# Reading a nanobody interface on a chagasin domain protein

The starting design is a 121-residue nanobody modelled against the proteinase inhibitor I42 chagasin domain-containing protein of Zymomonas mobilis.

Target sequence: MKKMLLFFTFLLPTYCLAAPTEDINVKNNSNFEIKLPSNPTTGFGWMVKTIPDNVILTGMSYKQSDNCNGADGCGGEETLFFKALKKGKGNIILKYGRPFEKIPAKSTIKTVFVK

Starting nanobody: DVQLVESGGGLVQAGGSLRLSCAASGFNVSDVLVYWGRQAPGKGREWVSDISRDGDKTYYASSVKGRFTISRDNAKNTLYLQMNNLKPEDTALYYCVKMQWGPGDSLTLVWGQGTQVTVSS

Predicted complex (target, then binder):
Amino acid sequence: MKKMLLFFTFLLPTYCLAAPTEDINVKNNSNFEIKLPSNPTTGFGWMVKTIPDNVILTGMSYKQSDNCNGADGCGGEETLFFKALKKGKGNIILKYGRPFEKIPAKSTIKTVFVK
Amino acid sequence: DVQLVESGGGLVQAGGSLRLSCAASGFNVSDVLVYWGRQAPGKGREWVSDISRDGDKTYYASSVKGRFTISRDNAKNTLYLQMNNLKPEDTALYYCVKMQWGPGDSLTLVWGQGTQVTVSS
């Protein structure tokens, strides 16, 4: 005899975890870059929280979107420049916000495979 | 669904005050960046003010600093903008903007419909 299953619908809190990783595959001793949306006219910028020991940050730049037509507060693209120093796997953790804020506006993880 | 509903705009004489409200639904105003923006007639969109996610710090465009005050009520899920000493150049459609991060760290801005502020001389 098949027992009747009582279905209790539990409303679990759904957390939208922002944890997608984007894999970066690079050769040892090569340069690479990460491009991210940014709006520095508001004082926001991308900051490196964590960098693996086989990668270094070599620079940053910003380019406003071509279609801004000179508008203040129109965003653009921030480019972070890196160099791979040694074979291995590691995570670059980036935060978008202002210096000294406790909670960033955005965090992201980039997994780097140096071959 | 994410929604942002602005209110509190109107016609006011120069030197007057208004208080704008932005009621949010579908998300918590403390979990993401939500800010005040405006668009004057014939002008591009302008960032006006924001408040940090933990509520500790407030930020203002130079054109409004000292006259406008941003605040947030997390229990009401509402963002406010107190506007004092209003000038004709403050005439604009004012709206809330939410940063919406998507796949590949893409960014989409979600806009409310806005509330009109008109400052007469």
């Amino acid at each position: 005899m098949k027992k009747m299953l009582l279905f209790f619908t539990f409303l679990l809190p759904t957390y939208c975890l922002a944890a997608p990783t984007e894999d970066i595959n690079v050769k040892n001793n090569s340069n690479f870059e990460i491009k991210l949306p940014s709006n520095p006219t508001t004082g926001f910028g991308w900051m490196v929280k964590t960098i693996p020991d086989n990668v270094i940050l070599t620079g940053m730049s910003y380019k406003q979107s071509d279609n801004c037509n000179g508008a203040d507060g129109c965003g653009g693209e921030e480019t972070l420049f890196f160099k791979a120093l040694k074979k291995g796997k590691g995570n670059i953790i980036l935060k978008y916000g202002r210096p000294f804020e406790k909670i960033p506006a955005k965090s992201t993880i980039k997994t780097v495979f140096v071959k | 669904d994410v929604q942002l509903v602005e209110s509190g705009g109107g016609l006011v004489q120069a030197g007057g005050s208004l208080r704008l409200s932005c009621a949010a639904s579908g998300f918590n105003v403390s979990d993401v960046l939500v800010y005040w923006g405006r668009q004057a007639p014939g002008k591009g969109r302008e960032w006006v003010s924001d408040i940090s996610r933990d509520g500790d710090k407030t930020y203002y465009a130079s054109s409004v600093k000292g006259r406008f005050t941003i605040s947030r009520d997390n229990a009401k899920n509402t963002l406010y903008l107190q506007m004092n000493n209003l000038k004709p150049e403050d005439t604009a459609l004012y709206y809330c903007v939410k940063m919406q991060w998507g796949p590949g760290d893409s960014l989409t801005l979600v806009w409310g419909q806005g509330t009109q502020v008109t400052v007469s001389s």

The structures and binding effects described here may be plausible, but all are computed predictions, not measurements. Residues are numbered sequentially along each chain, without an antibody numbering scheme.

The nanobody's third binding loop, CDR3, lies against the target's strands, where its Met99, Trp101, Asp105 and Leu107 meet a surface that includes the target's Pro37, Tyr96 and Lys106. CDR2 follows a target loop from Arg98 to Pro104, with salt bridges from the binder's Asp50 to Arg98 and from its Asp56 to Lys102. On another target loop, Phe44 meets Leu33 of CDR1, and Thr42 meets Trp47 of the nanobody's framework.

Each step alters the running best, which at first is this design.

## 1. Aspartate in place of Trp101

Putting aspartate in place of Trp101 in CDR3 is expected to reduce affinity. The tryptophan rests among the target's Pro37, Trp46, Tyr96 and Lys106, and a small, charged side chain probably cannot cover that largely nonpolar surface. The variant has no reliable predicted pose, and the starting design stays the running best.

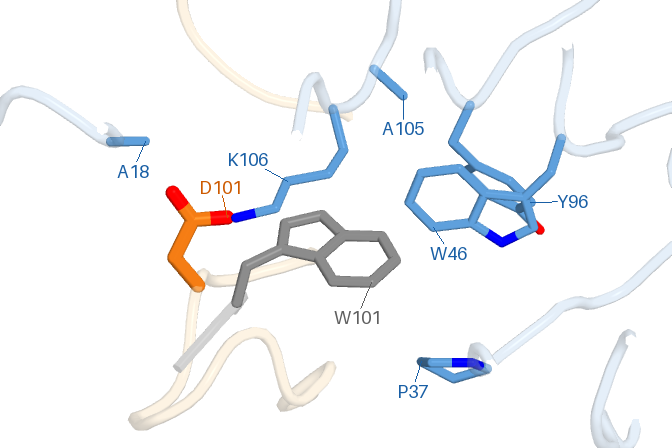
Aspartate (orange) in place of Trp101 (gray), overlaid on the earlier pose, with target residues including Pro37, Trp46 and Tyr96 in blue. Here and below, any dashes link polar atoms that lie close in one sampled model; only those that persist from model to model count as bonds in the text.

## 2. Valine in place of Leu33

Valine in place of Leu33, in CDR1, is expected to enhance affinity. Leucine touches the target's Phe44; valine keeps that contact and adds the target's Ala105, while the binder's Met99 also settles against Phe44. The shorter side chain may let the surfaces fit more closely. Val33 is carried forward.

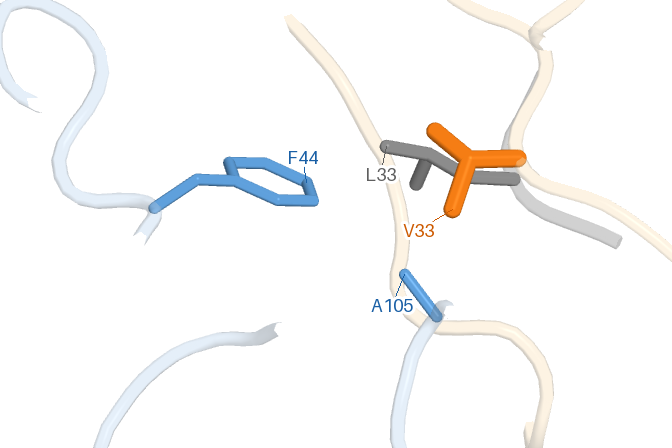
Valine in place of Leu33, beside the target's Phe44 and Ala105.

## 3. Phenylalanine in place of Ser106

With phenylalanine in place of Ser106 in CDR3, a large reduction in affinity is expected. Serine only grazes the target's Pro37, and the variant cannot be placed with confidence, so the contacts do not explain the loss. The loop may need a small or polar residue here to hold its shape. Serine stays.

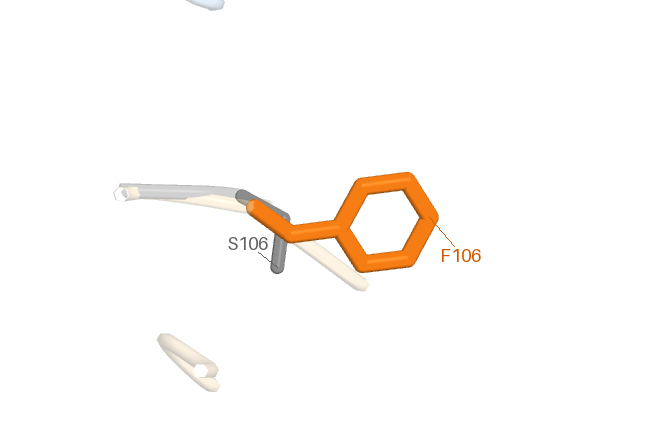
Phenylalanine in place of Ser106, with no target residue near enough to draw.

## 4. Leucine in place of Asp54, arginine in place of Asp105

Together, leucine in place of Asp54 in CDR2 and arginine in place of Asp105 in CDR3 are expected to reduce affinity sharply. Asp54 leans on the target's Ile103. Asp105 contacts the target's Leu36, hydrogen-bonds to its Thr108 and forms salt bridges with its Lys106 and Lys110.

No dependable pose emerges for the pair. Arginine would plausibly be repelled by those lysines, but the effects of the two substitutions cannot be separated. Neither is kept.

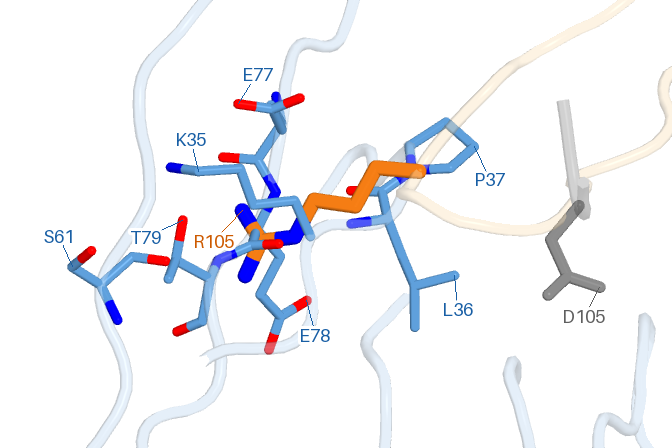
Arginine in place of Asp105, overlaid on the earlier pose, with target residues including Lys35, Leu36 and Pro37.

## 5. Aspartate in place of Trp101, alongside Val33

Aspartate in place of Trp101, now in the design carrying Val33, is expected to reduce affinity greatly. The tryptophan's partners on the target are still Pro37, Trp46, Tyr96 and Lys106, and without it the pose is again uncertain. The change in CDR1 apparently cannot make up for the missing ring, so Trp101 remains.

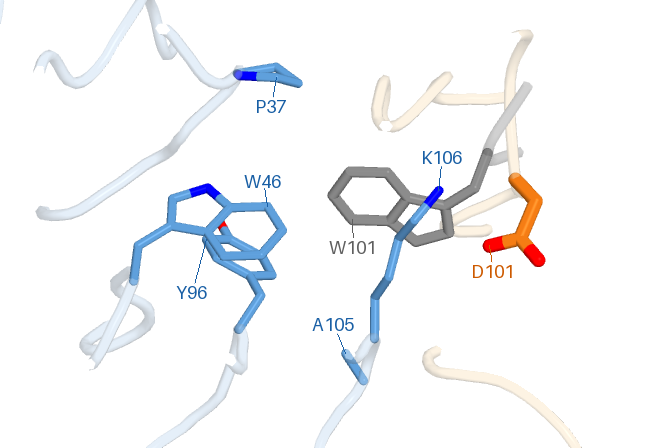
Aspartate in place of Trp101, among the target's Pro37, Trp46, Tyr96, Ala105 and Lys106.

## 6. Valine in place of Leu107

Reduced affinity is expected from valine in place of Leu107. This CDR3 leucine sits against the target's Pro37. Valine is also hydrophobic but may be too short to reach the proline, though there is no trustworthy pose to confirm it. The running best keeps leucine.

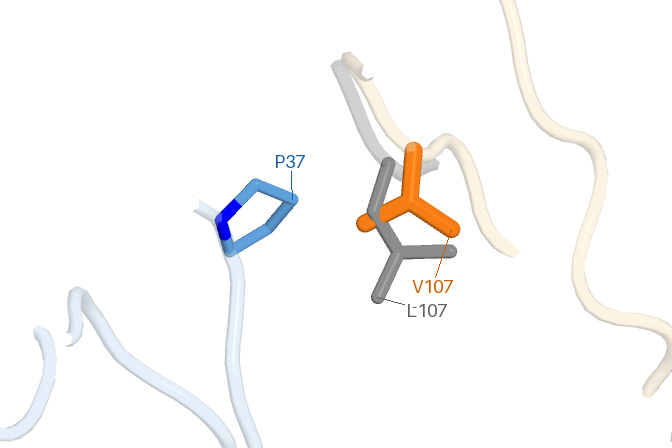
Valine in place of Leu107, near the target's Pro37.

## 7. Leucine in place of Ser106

Leucine in place of Ser106 is expected to reduce affinity substantially. Serine's faint touch on the target's Pro37 again explains little, and the variant's placement is unresolved. Since aromatic and aliphatic replacements both fare badly, added bulk or the loss of the hydroxyl may disturb CDR3. The substitution is dropped.

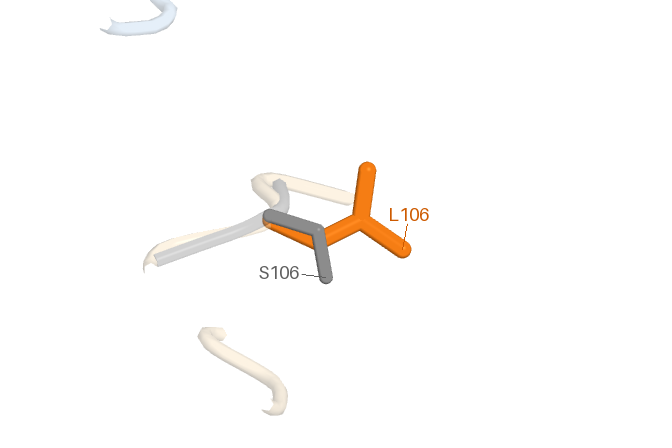
Leucine in place of Ser106, with no target residue close enough to appear.

## 8. Tyrosine in place of Asp105

This step puts tyrosine in place of Asp105 and is expected to reduce affinity by a wide margin. Although the new contacts are uncertain, a neutral ring cannot reproduce aspartate's salt bridges to the target's Lys106 and Lys110, and it may not fit beside the target's Thr108. Made alone, this substitution suggests that the compact acid matters in its own right. Asp105 is retained.

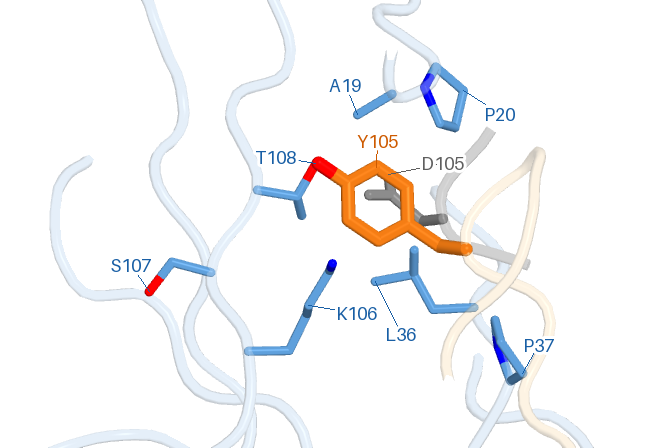
Tyrosine in place of Asp105, with target residues including Leu36, Lys106 and Thr108.

## 9. Phenylalanine in place of Trp101

Phenylalanine in place of Trp101 is expected to reduce affinity. It preserves aromatic character, but one ring probably covers less of the patch around the target's Pro37, Trp46 and Tyr96 than tryptophan's fused rings do. The variant finds no convincing pose and is set aside.

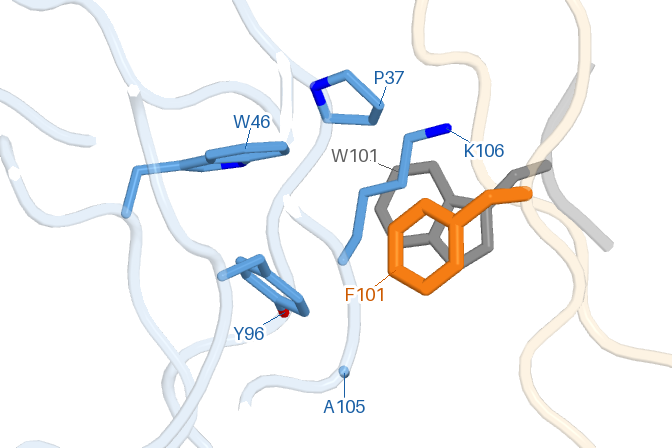
Phenylalanine in place of Trp101, with the target's Pro37, Trp46, Tyr96, Ala105 and Lys106.

## 10. Asparagine in place of Asp50, leucine in place of Tyr59

Two CDR2 substitutions, asparagine in place of Asp50 and leucine in place of Tyr59, are expected to reduce affinity severely. Asp50 pairs with the charge of the target's Arg98, while Tyr59 lies against the target's Arg98 and Glu101 and hydrogen-bonds to the latter.

Asparagine lacks the charge, and leucine lacks both ring and hydroxyl. Either loss could matter, and no reliable pose helps to apportion them. Both original residues stay.

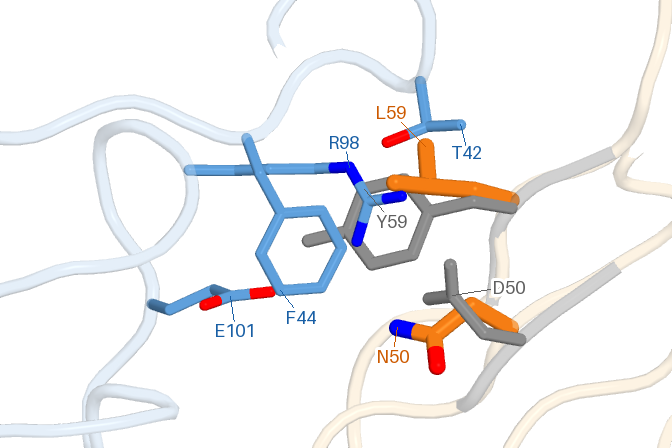
Asparagine in place of Asp50 and leucine in place of Tyr59, overlaid on the earlier pose near the target's Thr42, Phe44, Arg98 and Glu101.

## 11. Tryptophan in place of Asp50

A steep reduction in affinity is expected with tryptophan in place of Asp50. The substitution removes the acid that pairs with the target's Arg98 and introduces a much larger side chain. With the pose in doubt, lost charge and crowding are both reasonable explanations. The running best is unchanged.

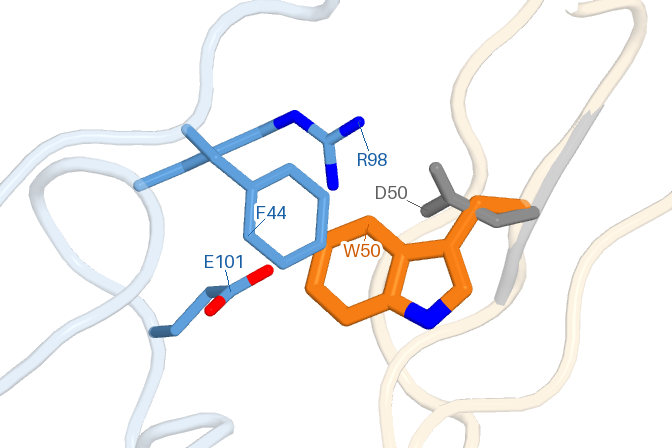
Tryptophan in place of Asp50, overlaid on the earlier pose beside the target's Phe44, Arg98 and Glu101.

## 12. Leucine in place of Arg53

In CDR2, leucine in place of Arg53 is expected to enhance affinity. Arginine touches the target's Ile103 and hydrogen-bonds to the backbone of its Pro104. Leucine keeps only the Ile103 contact, and the binder's Tyr59 also loses its packing against the target's Glu101.

The contacts alone therefore do not explain the gain. Leucine may be a better partner for isoleucine because it has no charge to pull out of water. Leu53 joins Val33 in the running best.

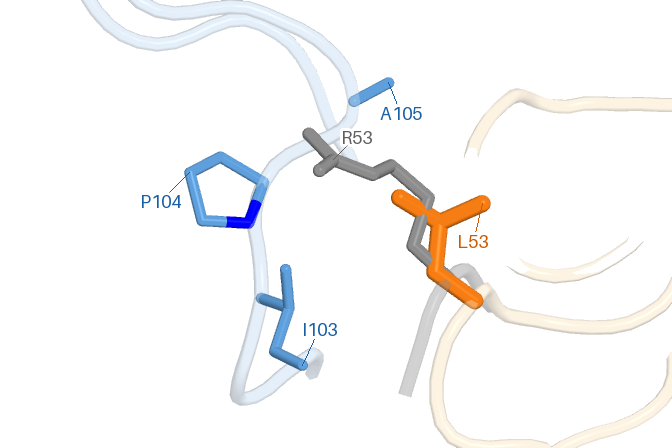
Leucine in place of Arg53, next to the target's Ile103, Pro104 and Ala105.

## 13. Tyrosine in place of Leu53

Tyrosine in place of Leu53 is expected to reduce affinity heavily. Leucine nestles against the target's Ile103, whereas the tyrosine variant cannot be positioned reliably. Long, flexible arginine is accommodated here, so the difficulty may be the width and rigidity of the ring. Leu53 stays.

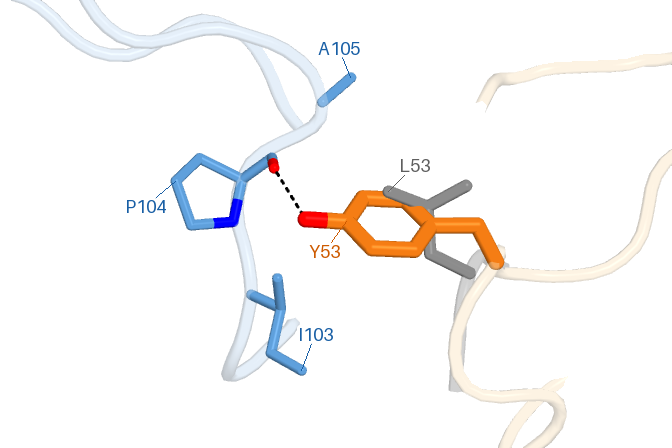
Tyrosine in place of Leu53, with the target's Ile103, Pro104 and Ala105.

## 14. Phenylalanine in place of Trp101, aspartate in place of Gly104

Combining phenylalanine in place of Trp101 with aspartate in place of Gly104, both in CDR3, is expected to reduce affinity. On the target, phenylalanine retains Tyr96 and Lys106 and picks up Ala105, but loses Pro37 and Trp46. Binder position 104 makes no lasting contact before or after, and the binder's Tyr59 regains its packing with the target's Glu101.

The result resembles step 9, which points to the smaller ring without establishing what Asp104 does. Neither substitution is carried forward.

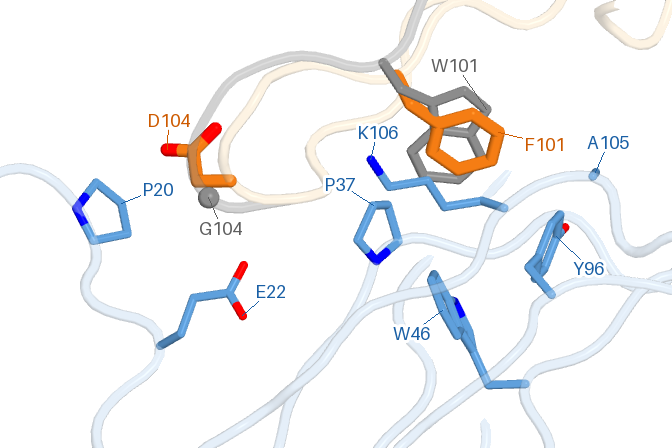
Phenylalanine in place of Trp101 and aspartate in place of Gly104, with target residues including Glu22, Pro37, Trp46 and Tyr96.

## 15. Tyrosine in place of Trp101

With tyrosine in place of Trp101, affinity is expected to be greatly reduced. Like phenylalanine, it meets the target's Tyr96, Ala105 and Lys106 but gives up Pro37 and Trp46. Added contacts from the binder's Tyr35 to the target's Thr42, and from its Tyr59 to the target's Glu101, do not compensate. The contacts leave open why tyrosine costs more than phenylalanine; its hydroxyl may be poorly suited to the patch. Tryptophan is kept.

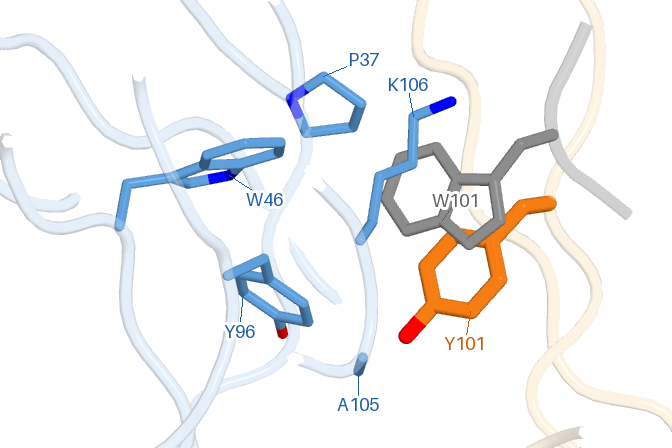
Tyrosine in place of Trp101, shown with the target's Pro37, Trp46, Tyr96, Ala105 and Lys106.

## 16. Leucine in place of Lys57, glutamate in place of Met99

Leucine in place of Lys57 in CDR2, together with glutamate in place of Met99 in CDR3, is expected to enhance affinity. Lysine merely brushes the target's Phe100, while leucine rests against its Glu101. Methionine contacts the target's Phe44, while glutamate only skims its Tyr96.

The new leucine contact may help, as may a more negative binder facing a site rich in lysine and arginine, but neither substitution can be credited alone. Both enter the running best.

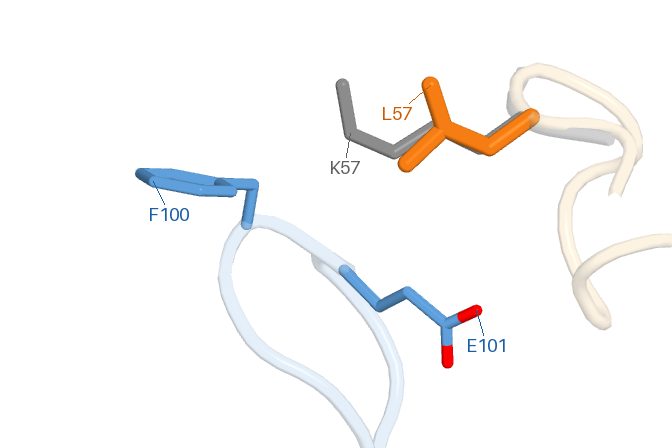
Leucine in place of Lys57, beside the target's Phe100 and Glu101.

## 17. Valine in place of Trp101

Valine in place of Trp101 is expected to reduce affinity drastically. No credible pose is found, and so small a side chain is unlikely to span the target's Pro37, Trp46, Tyr96 and Lys106 as tryptophan does. Being hydrophobic seems insufficient here, and Trp101 stays.

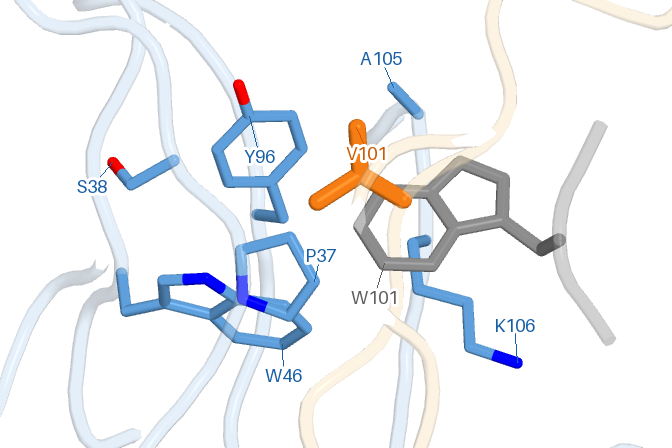
Valine in place of Trp101, overlaid on the earlier pose, with target residues including Pro37, Trp46, Tyr96 and Lys106.

## The resulting design

The overall best is the design from step 16, which differs from the start by Val33, Leu53, Leu57 and Glu99. Together these substitutions are expected to enhance affinity greatly, although confidence in the predicted interface is moderate.

Final nanobody: DVQLVESGGGLVQAGGSLRLSCAASGFNVSDVVVYWGRQAPGKGREWVSDISLDGDLTYYASSVKGRFTISRDNAKNTLYLQMNNLKPEDTALYYCVKEQWGPGDSLTLVWGQGTQVTVSS

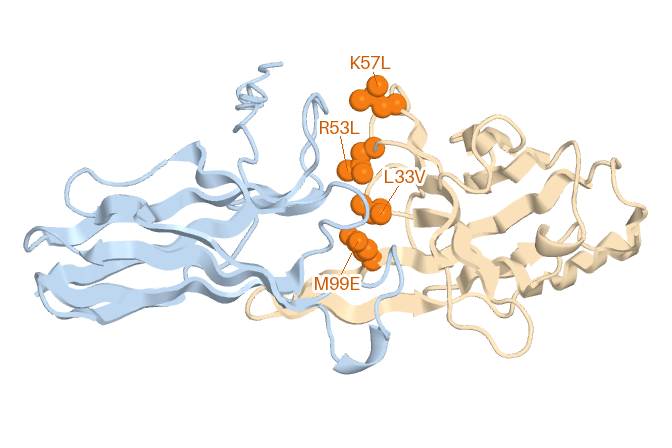
The whole final complex, with the target in pale blue, the binder in pale orange and side chains that differ from the start as orange spheres.

## What this target wants from a binder

Against the target's strands, the predictions favor a CDR3 with tryptophan at 101, broad enough to reach the target's Pro37 and Trp46 as well as its Tyr96. They also favor aspartate at binder position 105, facing the target's Lys106, Thr108 and Lys110, followed in the binder by serine at 106 and leucine at 107.

Along the target's loops, they favor the binder's Asp50 opposite Arg98, with modest aliphatic side chains nearby: Val33 on the target's Phe44 and Leu53 on its Ile103. The binder's Tyr59, hydrogen-bonded to the target's Glu101, and its Leu57 and Glu99 belong to the preferred design too, though the evidence for them comes only from paired substitutions.

Within the binder, the predictions argue against shrinking Trp101, even to another aromatic, shortening Leu107, trading the acids at 50 and 105 for large rings, putting a bulky hydrophobic residue at 106, or placing tyrosine at 53.